# An antibody Fv against a fluoroacetyl-CoA-specific thioesterase-like protein

The target, a bacterial protein containing a fluoroacetyl-CoA-specific thioesterase-like domain: MKPEFKEGLSAEVEKETTEADSAPHLARPVFSTPAMVALMERTSIALLKPYMEEGENSVGAKICVSHIAGTIIGQKVRCKSTVEAIAGRRVTFAVVAYNEKEKIGEGTHERVVIQAKRFAAQ

The starting Fv: VH: QVQLVQSGAEVKKPGASVKVSCKASGYTFTRSYINWMRQAPGQGLEWMGWINAKNGTTKYADKFQGRVTFTLDTSISTAYMELSRLRSDDTAVYYCARFDVVTTYGFDYWGQGTLVTVSS VL: DVVMTQSPLSLPVTLGQPASISCRSSQSVPIIFGFFGLHWYLQKPGQSPQLLIYKDSNRFSGVPDRFSGSGSGTDFTLKISRVEAEDVGVYYCMQLLHAPVTFGQGTKLEIK

This is the structural model for those sequences.
Amino acid sequence: MKPEFKEGLSAEVEKETTEADSAPHLARPVFSTPAMVALMERTSIALLKPYMEEGENSVGAKICVSHIAGTIIGQKVRCKSTVEAIAGRRVTFAVVAYNEKEKIGEGTHERVVIQAKRFAAQ
Amino acid sequence: QVQLVQSGAEVKKPGASVKVSCKASGYTFTRSYINWMRQAPGQGLEWMGWINAKNGTTKYADKFQGRVTFTLDTSISTAYMELSRLRSDDTAVYYCARFDVVTTYGFDYWGQGTLVTVSS
Amino acid sequence: DVVMTQSPLSLPVTLGQPASISCRSSQSVPIIFGFFGLHWYLQKPGQSPQLLIYKDSNRFSGVPDRFSGSGSGTDFTLKISRVEAEDVGVYYCMQLLHAPVTFGQGTKLEIK
């Protein structure tokens, strides 16, 4: 990781929700917990990207979140990820997601920074 | 002020098609689903399906699958319902109603209705 | 399909007296994440339906406080504490959780 990488850095990702993000079988599509988790992971990856050195990548190690409010498909959702802790190659993120009305989820995500060549070596 | 204004009454022969318009004003059209219902004379309400005004994704009630098509013209905040292969038992008042994805009050605003008469 | 069964289907009421309309669903219609639940509509003569009650018990904007909704799960009630002449019409319950969206058969409220 580049020397500028430190605790307190943050990133945001916003997306339009679509029926592909929904729980099935409802008369009204609702933004699913797996889709919210995917948004949180992508936001954390986006946070890391400007600070990656050549050949570095990351893999998800842990996700622990609450989905505390629902979202009808057709709203925008956004996630903020903040570097909460750095322990060697392990990074812990605080993640928070919102719809257009309120906070919908929060918790923590952990990623491990790796060298892509070493990880991909059979 | 939220308003849904529908196209005028139609008289059709069996086997024809009808296209009903629903023009929305007074809110962000793309923040809603437009739902279509019908009501045969002296009868209750029947849901036909919805269209997502943001992206055009549709859901049709099984009874109408294959005969109904919902479309949009978002440039004029308008939804359309086309029903094909009309039969005499399709004679009804057709309604559009909005579902706002943020407020989630259900079908809070309805169009005035469009009478479609199918007779030979 | 979830069947919504209203009772009574015809409701003659004296002005100023209370009225009560029952709605029973063939499957549970819960509120989930603050969405869905049971909704009540009034269709006045010659008009389109208008929302009265959303999510079991919440009055929509502009609805008089003589209207109240109660119940949960499969059994719901709409009450009018004192019926006025403007309350004449057909009342419908509706669920929008389970596809397809379904309405009750309607209860026609009339003044005696």
């Amino acid at each position: 990781m580049k020397p500028e990488f430190k605790e307190g850095l943050s990133a945001e990702v916003e997306k339009e929700t679509t029926e592909a993000d929904s729980a099935p079988h409802l008369a009204r599509p609702v933004f699913s917990t797996p889709a919210m988790v995917a948004l949180m992971e992508r936001t954390s990856i986006a946070l890391l990207k400007p600070y990656m050195e050549e050949g570095e990548n990351s893999v998800g190690a842990k996700i622990c979140v609450s989905h505390i409010a629902g979202t009808i498909i057709g709203q925008k959702v956004r996630c903020k990820s903040t570097v909460e802790a750095i322990a060697g190659r392990r990074v812990t993120f605080a993640v928070v997601a919102y719809n257009e009305k309120e906070k919908i989820g929060e918790g923590t995500h952990e990623r491990v920074v790796i060298q892509a060549k070493r990880f991909a070596a059979q | 002020q939220v308003q849904l204004v529908q196209s005028g009454a139609e008289v059709k022969k069996p086997g024809a098609s009808v296209k009903v318009s629903c023009k929305a004003s007074g809110y962000t059209f793309t923040r809603s689903y437009i739902n279509w219902m019908r009501q045969a004379p002296g009868q209750g309400l029947e849901w036909m399906g919805w269209i997502n005004a943001k992206n055009g994704t549709t859901k049709y009630a099984d009874k109408f699958q294959g005969r109904v098509t919902f479309t949009l013209d978002t440039s004029i905040s308008t939804a359309y319902m086309e029903l094909s292969r009309l039969r005499s038992d399709d004679t009804a008042v057709y309604y559009c109603a909005r579902f706002d994805v943020v407020t989630t009050y259900g079908f809070d605003y309805w169009g005035q209705g469009t009478l479609v008469t199918v007779s030979s | 399909d979830v069947v919504m069964t209203q009772s009574p289907l015809s409701l003659p009421v004296t002005l100023g007296q209370p009225a009560s309309i029952s709605c029973r669903s063939s499957q549970s219609v819960p509120i989930i994440f603050g969405f869905f639940g049971l909704h009540w509509y009034l269709q006045k003569p010659g008009q389109s339906p208008q929302l009265l009650i959303y999510k079991d018990s919440n009055r929509f904007s502009g609805v008089p406080d003589r209207f109240s909704g109660s119940g949960s799960g499969t059994d719901f009630t709409l009450k009018i504490s004192r019926v006025e002449a403007e309350d004449v019409g057909v009342y419908y319950c509706m669920q929008l959780l389970h596809a397809p969206v379904t309405f009750g058969q309607g209860t026609k409220l009339e003044i005696k």

The site consisted mostly of two target loops, Leu26 to Val30 and Ile68 to Gln75, which offered nonpolar side chains, exposed backbone and the positive charge of Arg28. The target's Glu16, Glu19 and Glu100 added negative charges.

Antibody residues are labelled heavy-chain or light-chain, and all others belong to the target. Numbering is sequential along each chain and follows no antibody scheme. Each trial edited the parent sequence, the best design up to that point. All structures and binding outcomes were computed, not measured.

## The heavy-chain loops and light-chain position 33

Trial 1 changed heavy-chain tyrosine 33 to isoleucine, threonine 57 to lysine and valine 101 to isoleucine, and it underperformed in silico. Heavy-chain positions 33, 52 and 57 all lost their hydrogen bonds to Glu19, and the tyrosine's bond to the Ile73 backbone disappeared. Heavy-chain Ile101 added contact with Gly74, but the polar losses probably outweighed it.

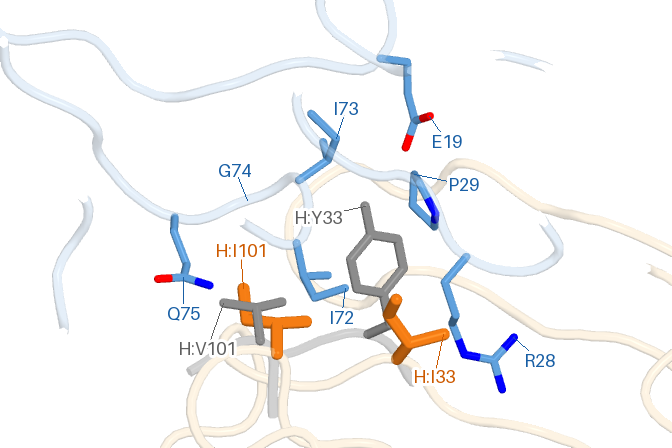
Heavy-chain valine 101 and tyrosine 33 to isoleucine, with old side chains gray, new ones orange and target residues, including Glu19, Pro29 and Ile73, blue. Here and below, any dashes link polar atoms that lie close in one sampled model; the discussion ignores those that don't recur across predictions.

Trial 2, heavy-chain lysine 54 to asparagine with light-chain phenylalanine 33 to glycine, was predicted to bind far worse. The lysine had formed a salt bridge with Glu16, and the phenylalanine had covered His67, Ala69 and Gly70. The variant could not be placed reliably on the target, so its contacts offered no explanation.

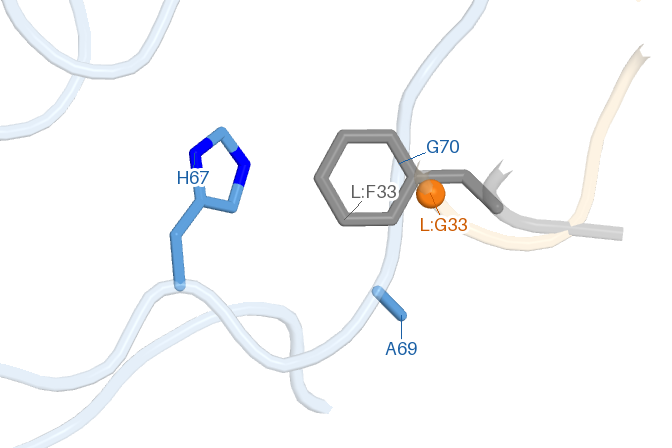
Light-chain phenylalanine 33 to glycine, beside His67, Ala69 and Gly70.

In trial 3, heavy-chain lysine 54 to histidine was predicted to be damaging. Histidine is shorter, more rigid and usually neutral, but the modelled complex was too uncertain to show whether its shape or the loss of charge near Glu16 mattered.

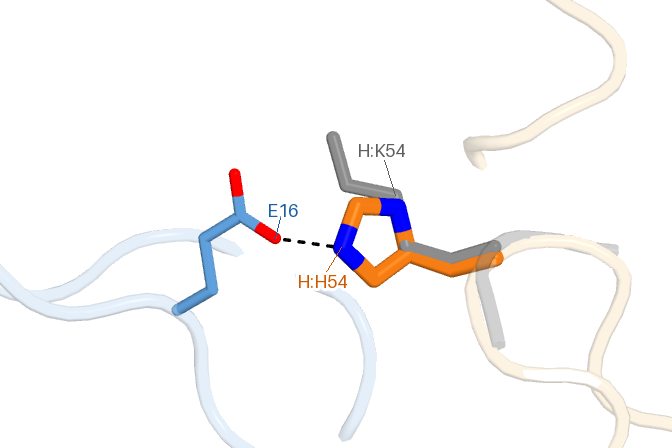
Heavy-chain lysine 54 to histidine, beside Glu16.

## Around Arg28, Val30 and Ile72

Trial 4 combined light-chain phenylalanine 35 to leucine with light-chain leucine 96 to glutamate and outperformed the parent sequence in silico. Light-chain Leu96 had only grazed Ala27 and Arg28, whereas the glutamate formed a salt bridge with Arg28. Light-chain Leu35 stayed against Gly70 and Ile72 and exchanged Thr71 for Val30, while light-chain Phe33 gained a backbone hydrogen bond with Gly70. Charge pairing, a closer nonpolar fit or both may have helped. Both edits were carried forward.

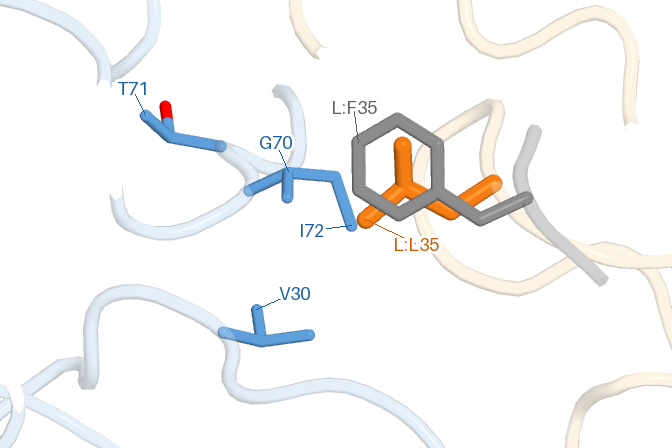
Light-chain phenylalanine 35 to leucine, among Val30, Gly70, Thr71 and Ile72.

Heavy-chain tryptophan 50 to isoleucine and light-chain phenylalanine 33 to tyrosine made up trial 5, which was predicted to bind worse. The tryptophan had rested on Pro29 and hydrogen-bonded to the Ala27 backbone, and isoleucine, smaller and without a side-chain donor, did neither. The tyrosine preserved the phenylalanine's contacts, making the heavy-chain edit the likelier cause.

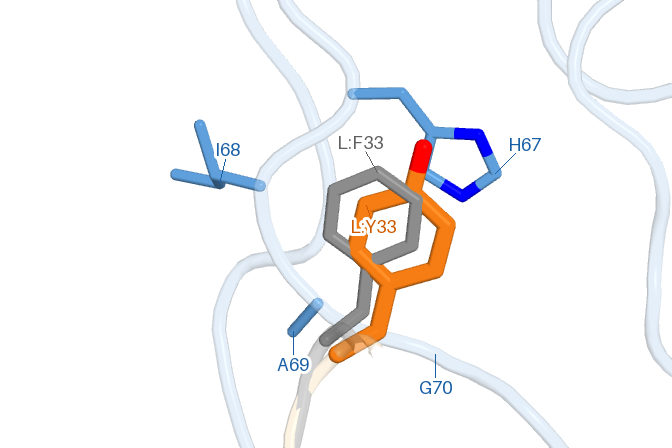
Light-chain phenylalanine 33 to tyrosine, along His67 to Gly70.

Trial 6 changed heavy-chain valine 101 to proline, heavy-chain valine 102 to leucine and light-chain leucine 35 to lysine, a set predicted to be severely damaging. Light-chain Lys35 largely withdrew from Val30, Gly70 and Ile72, a patch probably ill suited to a charge. Heavy-chain Pro101 kept the backbone hydrogen bond to Gln75 but lost the packing there, and heavy-chain Leu102 lost Glu100 and Lys101. No single edit could be blamed.

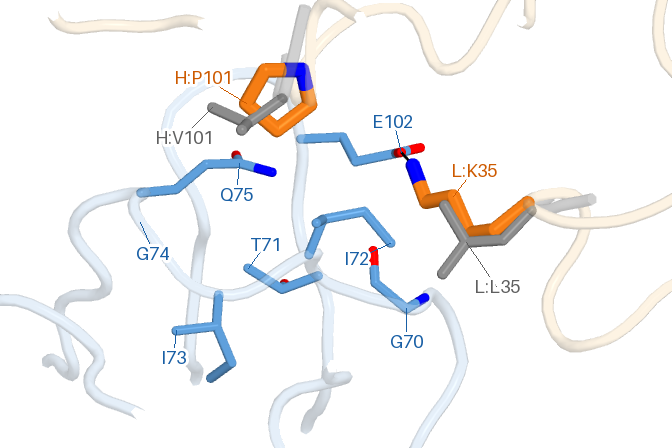
Heavy-chain valine 101 to proline and light-chain leucine 35 to lysine, with Gly70 to Gln75 and Glu102.

Trial 7, light-chain leucine 35 to threonine, underperformed in silico. The short, polar side chain merely brushed Ile72 and no longer reached Val30 or Gly70, suggesting that this patch needed a larger hydrophobic partner.

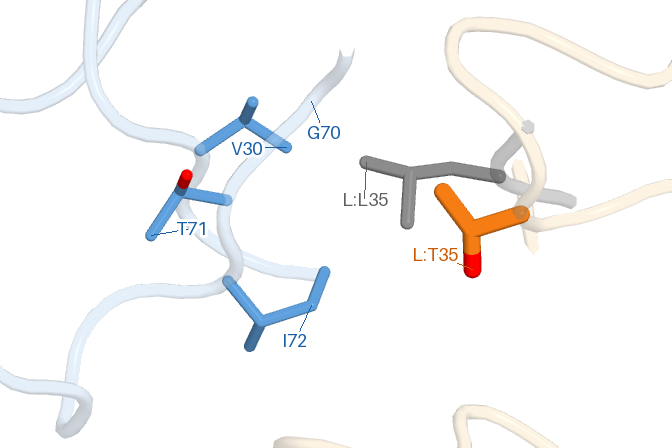
Light-chain leucine 35 to threonine, near Val30, Gly70 and Ile72.

## Glu16 and the stretch from His67 to Gly74

In trial 8, heavy-chain lysine 54 to valine was predicted to be tolerated, with no gain, and the parent sequence stood. Valine gave up the Glu16 salt bridge but remained against Gly74. A new salt bridge between heavy-chain Arg31 and Glu100 may have compensated.

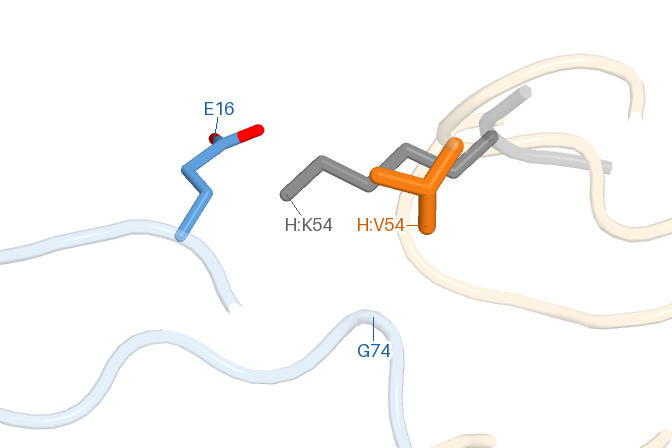
Heavy-chain lysine 54 to valine, with Glu16 and Gly74.

With light-chain phenylalanine 33 to leucine, trial 9 was predicted to bind better. In the parent sequence the ring had lain against Ala69 alone, whereas leucine contacted His67, Ala69 and Gly70 and preserved the backbone hydrogen bond with Gly70. A branched side chain apparently followed this surface more closely than a flat ring. The edit joined the parent sequence.

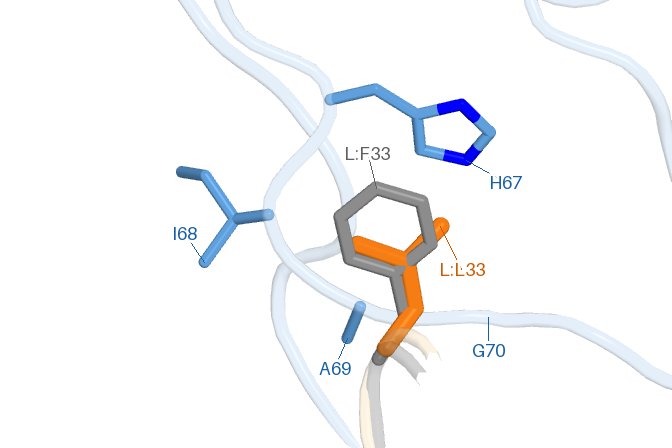
Light-chain phenylalanine 33 to leucine, along His67 to Gly70.

Heavy-chain tyrosine 33 to valine, trial 10, was predicted to be damaging. The tyrosine had spanned Arg28, Pro29 and Ile72 and hydrogen-bonded to the Ile73 backbone, engaging both target loops. Valine scarcely reached Arg28. Heavy-chain Asn52 picked up a bond to the Ile73 backbone, seemingly too little to replace the ring and hydroxyl.

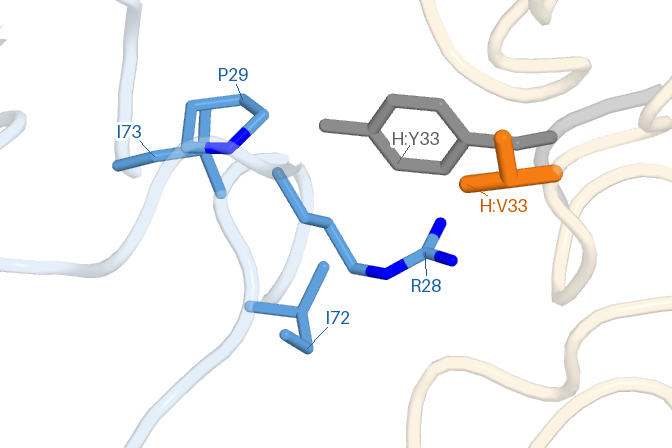
Heavy-chain tyrosine 33 to valine, among Arg28, Pro29, Ile72 and Ile73.

Trial 11 changed heavy-chain threonine 104 to tryptophan and underperformed in silico. Where threonine had skimmed Ile72, tryptophan lay against both Ile72 and Lys101. However, heavy-chain Val102 lost Lys101 and heavy-chain Tyr33 lost Arg28, so the bulky ring may have displaced useful contacts.

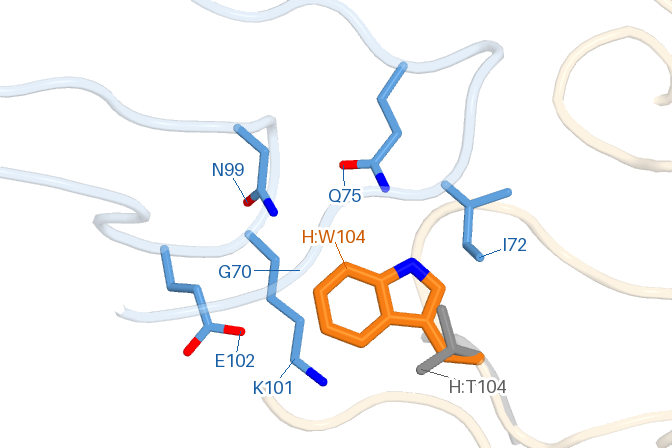
Heavy-chain threonine 104 to tryptophan, with target residues including Ile72 and Lys101.

Trial 12, heavy-chain lysine 54 to leucine, was predicted to bind about as well as the parent sequence and was not retained. Leucine replaced the salt bridge with packing against Glu16 and Gly74, while heavy-chain Arg31 took over the pairing with Glu16. As with valine, the lysine's charge appeared dispensable, so charge loss alone did not explain the histidine result.

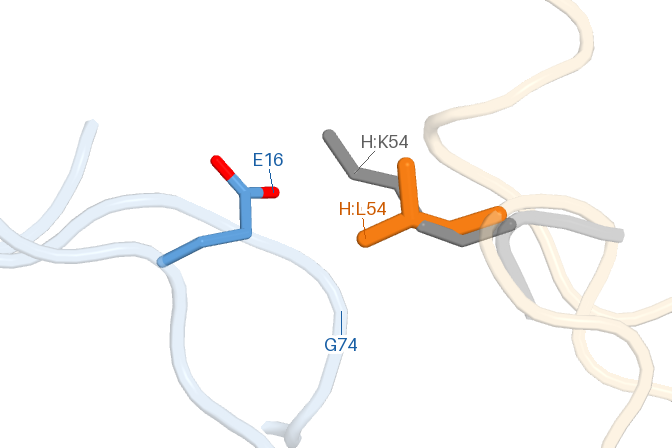
Heavy-chain lysine 54 to leucine, with Glu16 and Gly74.

## Arg28 and the acidic residues of the site

In trial 13, light-chain glutamate 96 to aspartate was predicted to be neutral, leaving the parent sequence unchanged. The shorter acid kept the Arg28 salt bridge and also nestled against that residue, although contacts with Ala27 were lost elsewhere. Either acid seemed adequate.

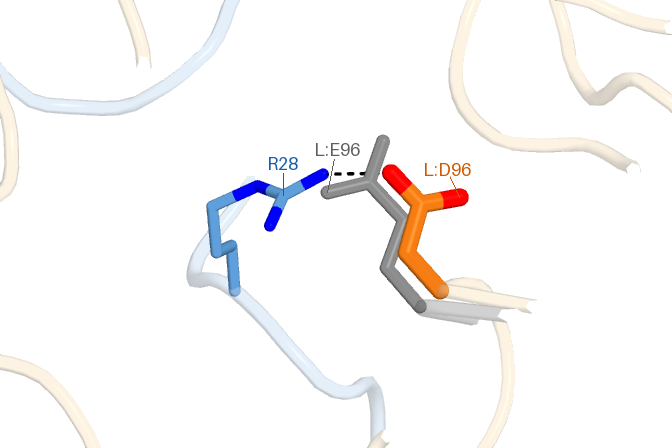
Light-chain glutamate 96 to aspartate, beside Arg28.

Heavy-chain phenylalanine 99 to leucine, trial 14, was predicted to be tolerated but brought no advantage and was not kept. Leucine maintained contact with Arg28 and lost Ile72, which suggested that an aromatic ring was not essential here.

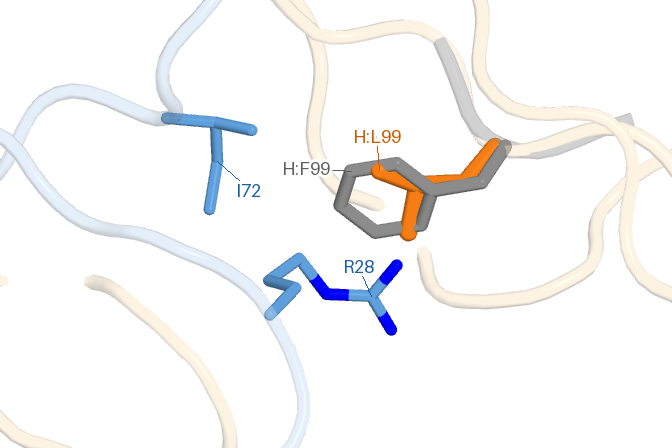
Heavy-chain phenylalanine 99 to leucine, with Arg28 and Ile72.

Trial 15 combined heavy-chain asparagine 52 to aspartate, heavy-chain phenylalanine 99 to glutamate and light-chain glutamate 96 to aspartate, and was predicted to bind worse. Heavy-chain Glu99 lost Ile72 and joined light-chain Asp96 in pairing with Arg28. Heavy-chain Asp52 lacked the asparagine's faint contact with Glu19, and heavy-chain Thr57 lost its hydrogen bond there. Repulsion from Glu19 or the burial of a second acid beside Arg28 may have cost more than the added salt bridge returned.

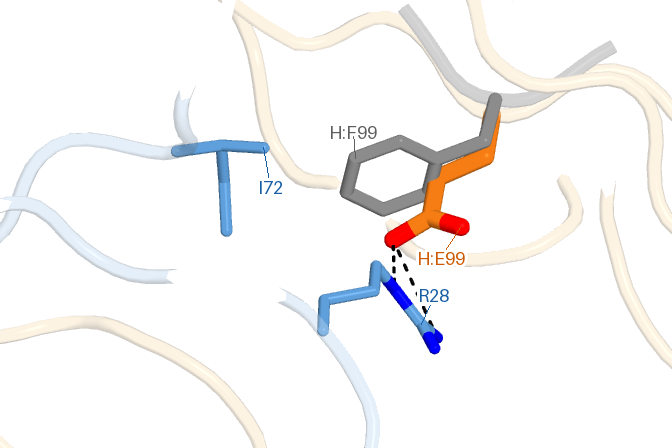
Heavy-chain phenylalanine 99 to glutamate, with Arg28 and Ile72.

Trial 16 changed heavy-chain arginine 31 to lysine, heavy-chain asparagine 55 to leucine and light-chain glutamate 96 to aspartate, and it outperformed the parent sequence in silico. Heavy-chain Lys31 formed a salt bridge with Glu100, which the arginine had hardly reached. Heavy-chain Leu55 lightly met Thr17, Thr18 and Ile73, where the asparagine had made no lasting contact, and light-chain Asp96 held Arg28. Because the aspartate alone had been neutral, the gain probably involved one or both heavy-chain edits. All three were kept.

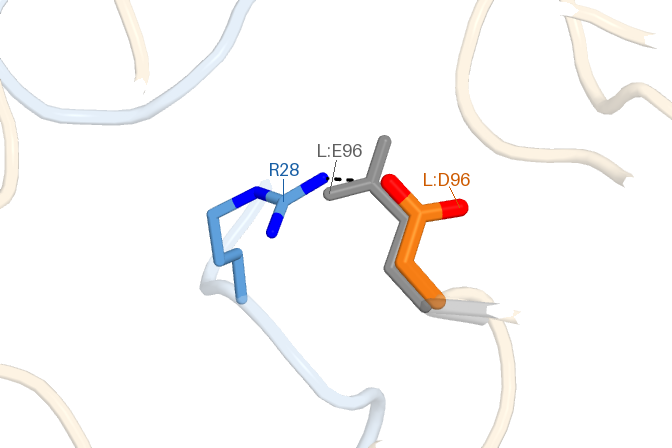
Light-chain glutamate 96 to aspartate, shown with Arg28.

## The interface as a whole

Trial 16 gave the best design of the series, predicted to bind far better than the start and with a confidently modelled interface. It differed from the start at heavy-chain Lys31 and Leu55 and light-chain Leu33, Leu35 and Asp96.

Its sequence: VH: QVQLVQSGAEVKKPGASVKVSCKASGYTFTKSYINWMRQAPGQGLEWMGWINAKLGTTKYADKFQGRVTFTLDTSISTAYMELSRLRSDDTAVYYCARFDVVTTYGFDYWGQGTLVTVSS VL: DVVMTQSPLSLPVTLGQPASISCRSSQSVPIILGLFGLHWYLQKPGQSPQLLIYKDSNRFSGVPDRFSGSGSGTDFTLKISRVEAEDVGVYYCMQDLHAPVTFGQGTKLEIK

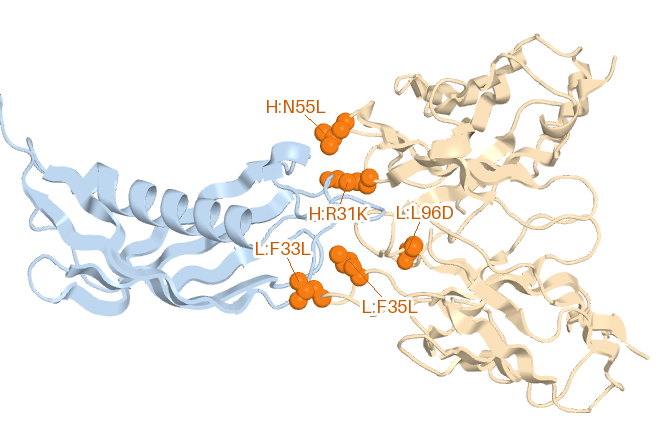
The final complex, with the target pale blue, the antibody pale orange and side chains that differ from the start as orange spheres.

The predictions favored aromatic hydrogen-bond donors at heavy-chain positions 33 and 50, which covered Pro29 and bonded to the target backbone, although only position 33 was tested alone. They favored leucines at light-chain positions 33 and 35 for the surface around Val30, Ala69, Gly70 and Ile72, and either acid at light-chain position 96 for Arg28. In the best model, heavy-chain Lys31 paired with Glu100, heavy-chain Thr57 bonded to Glu19, and heavy-chain Val101 and Val102 lay against Gln75.

Heavy-chain position 54 accepted lysine, valine or leucine, and heavy-chain position 99 accepted phenylalanine or leucine. The predictions disfavored small replacements at heavy-chain position 33, polar ones at light-chain position 35, histidine at heavy-chain position 54 and tryptophan at heavy-chain position 104. Extra acids at heavy-chain positions 52 and 99, tested only in combination, were also disfavored.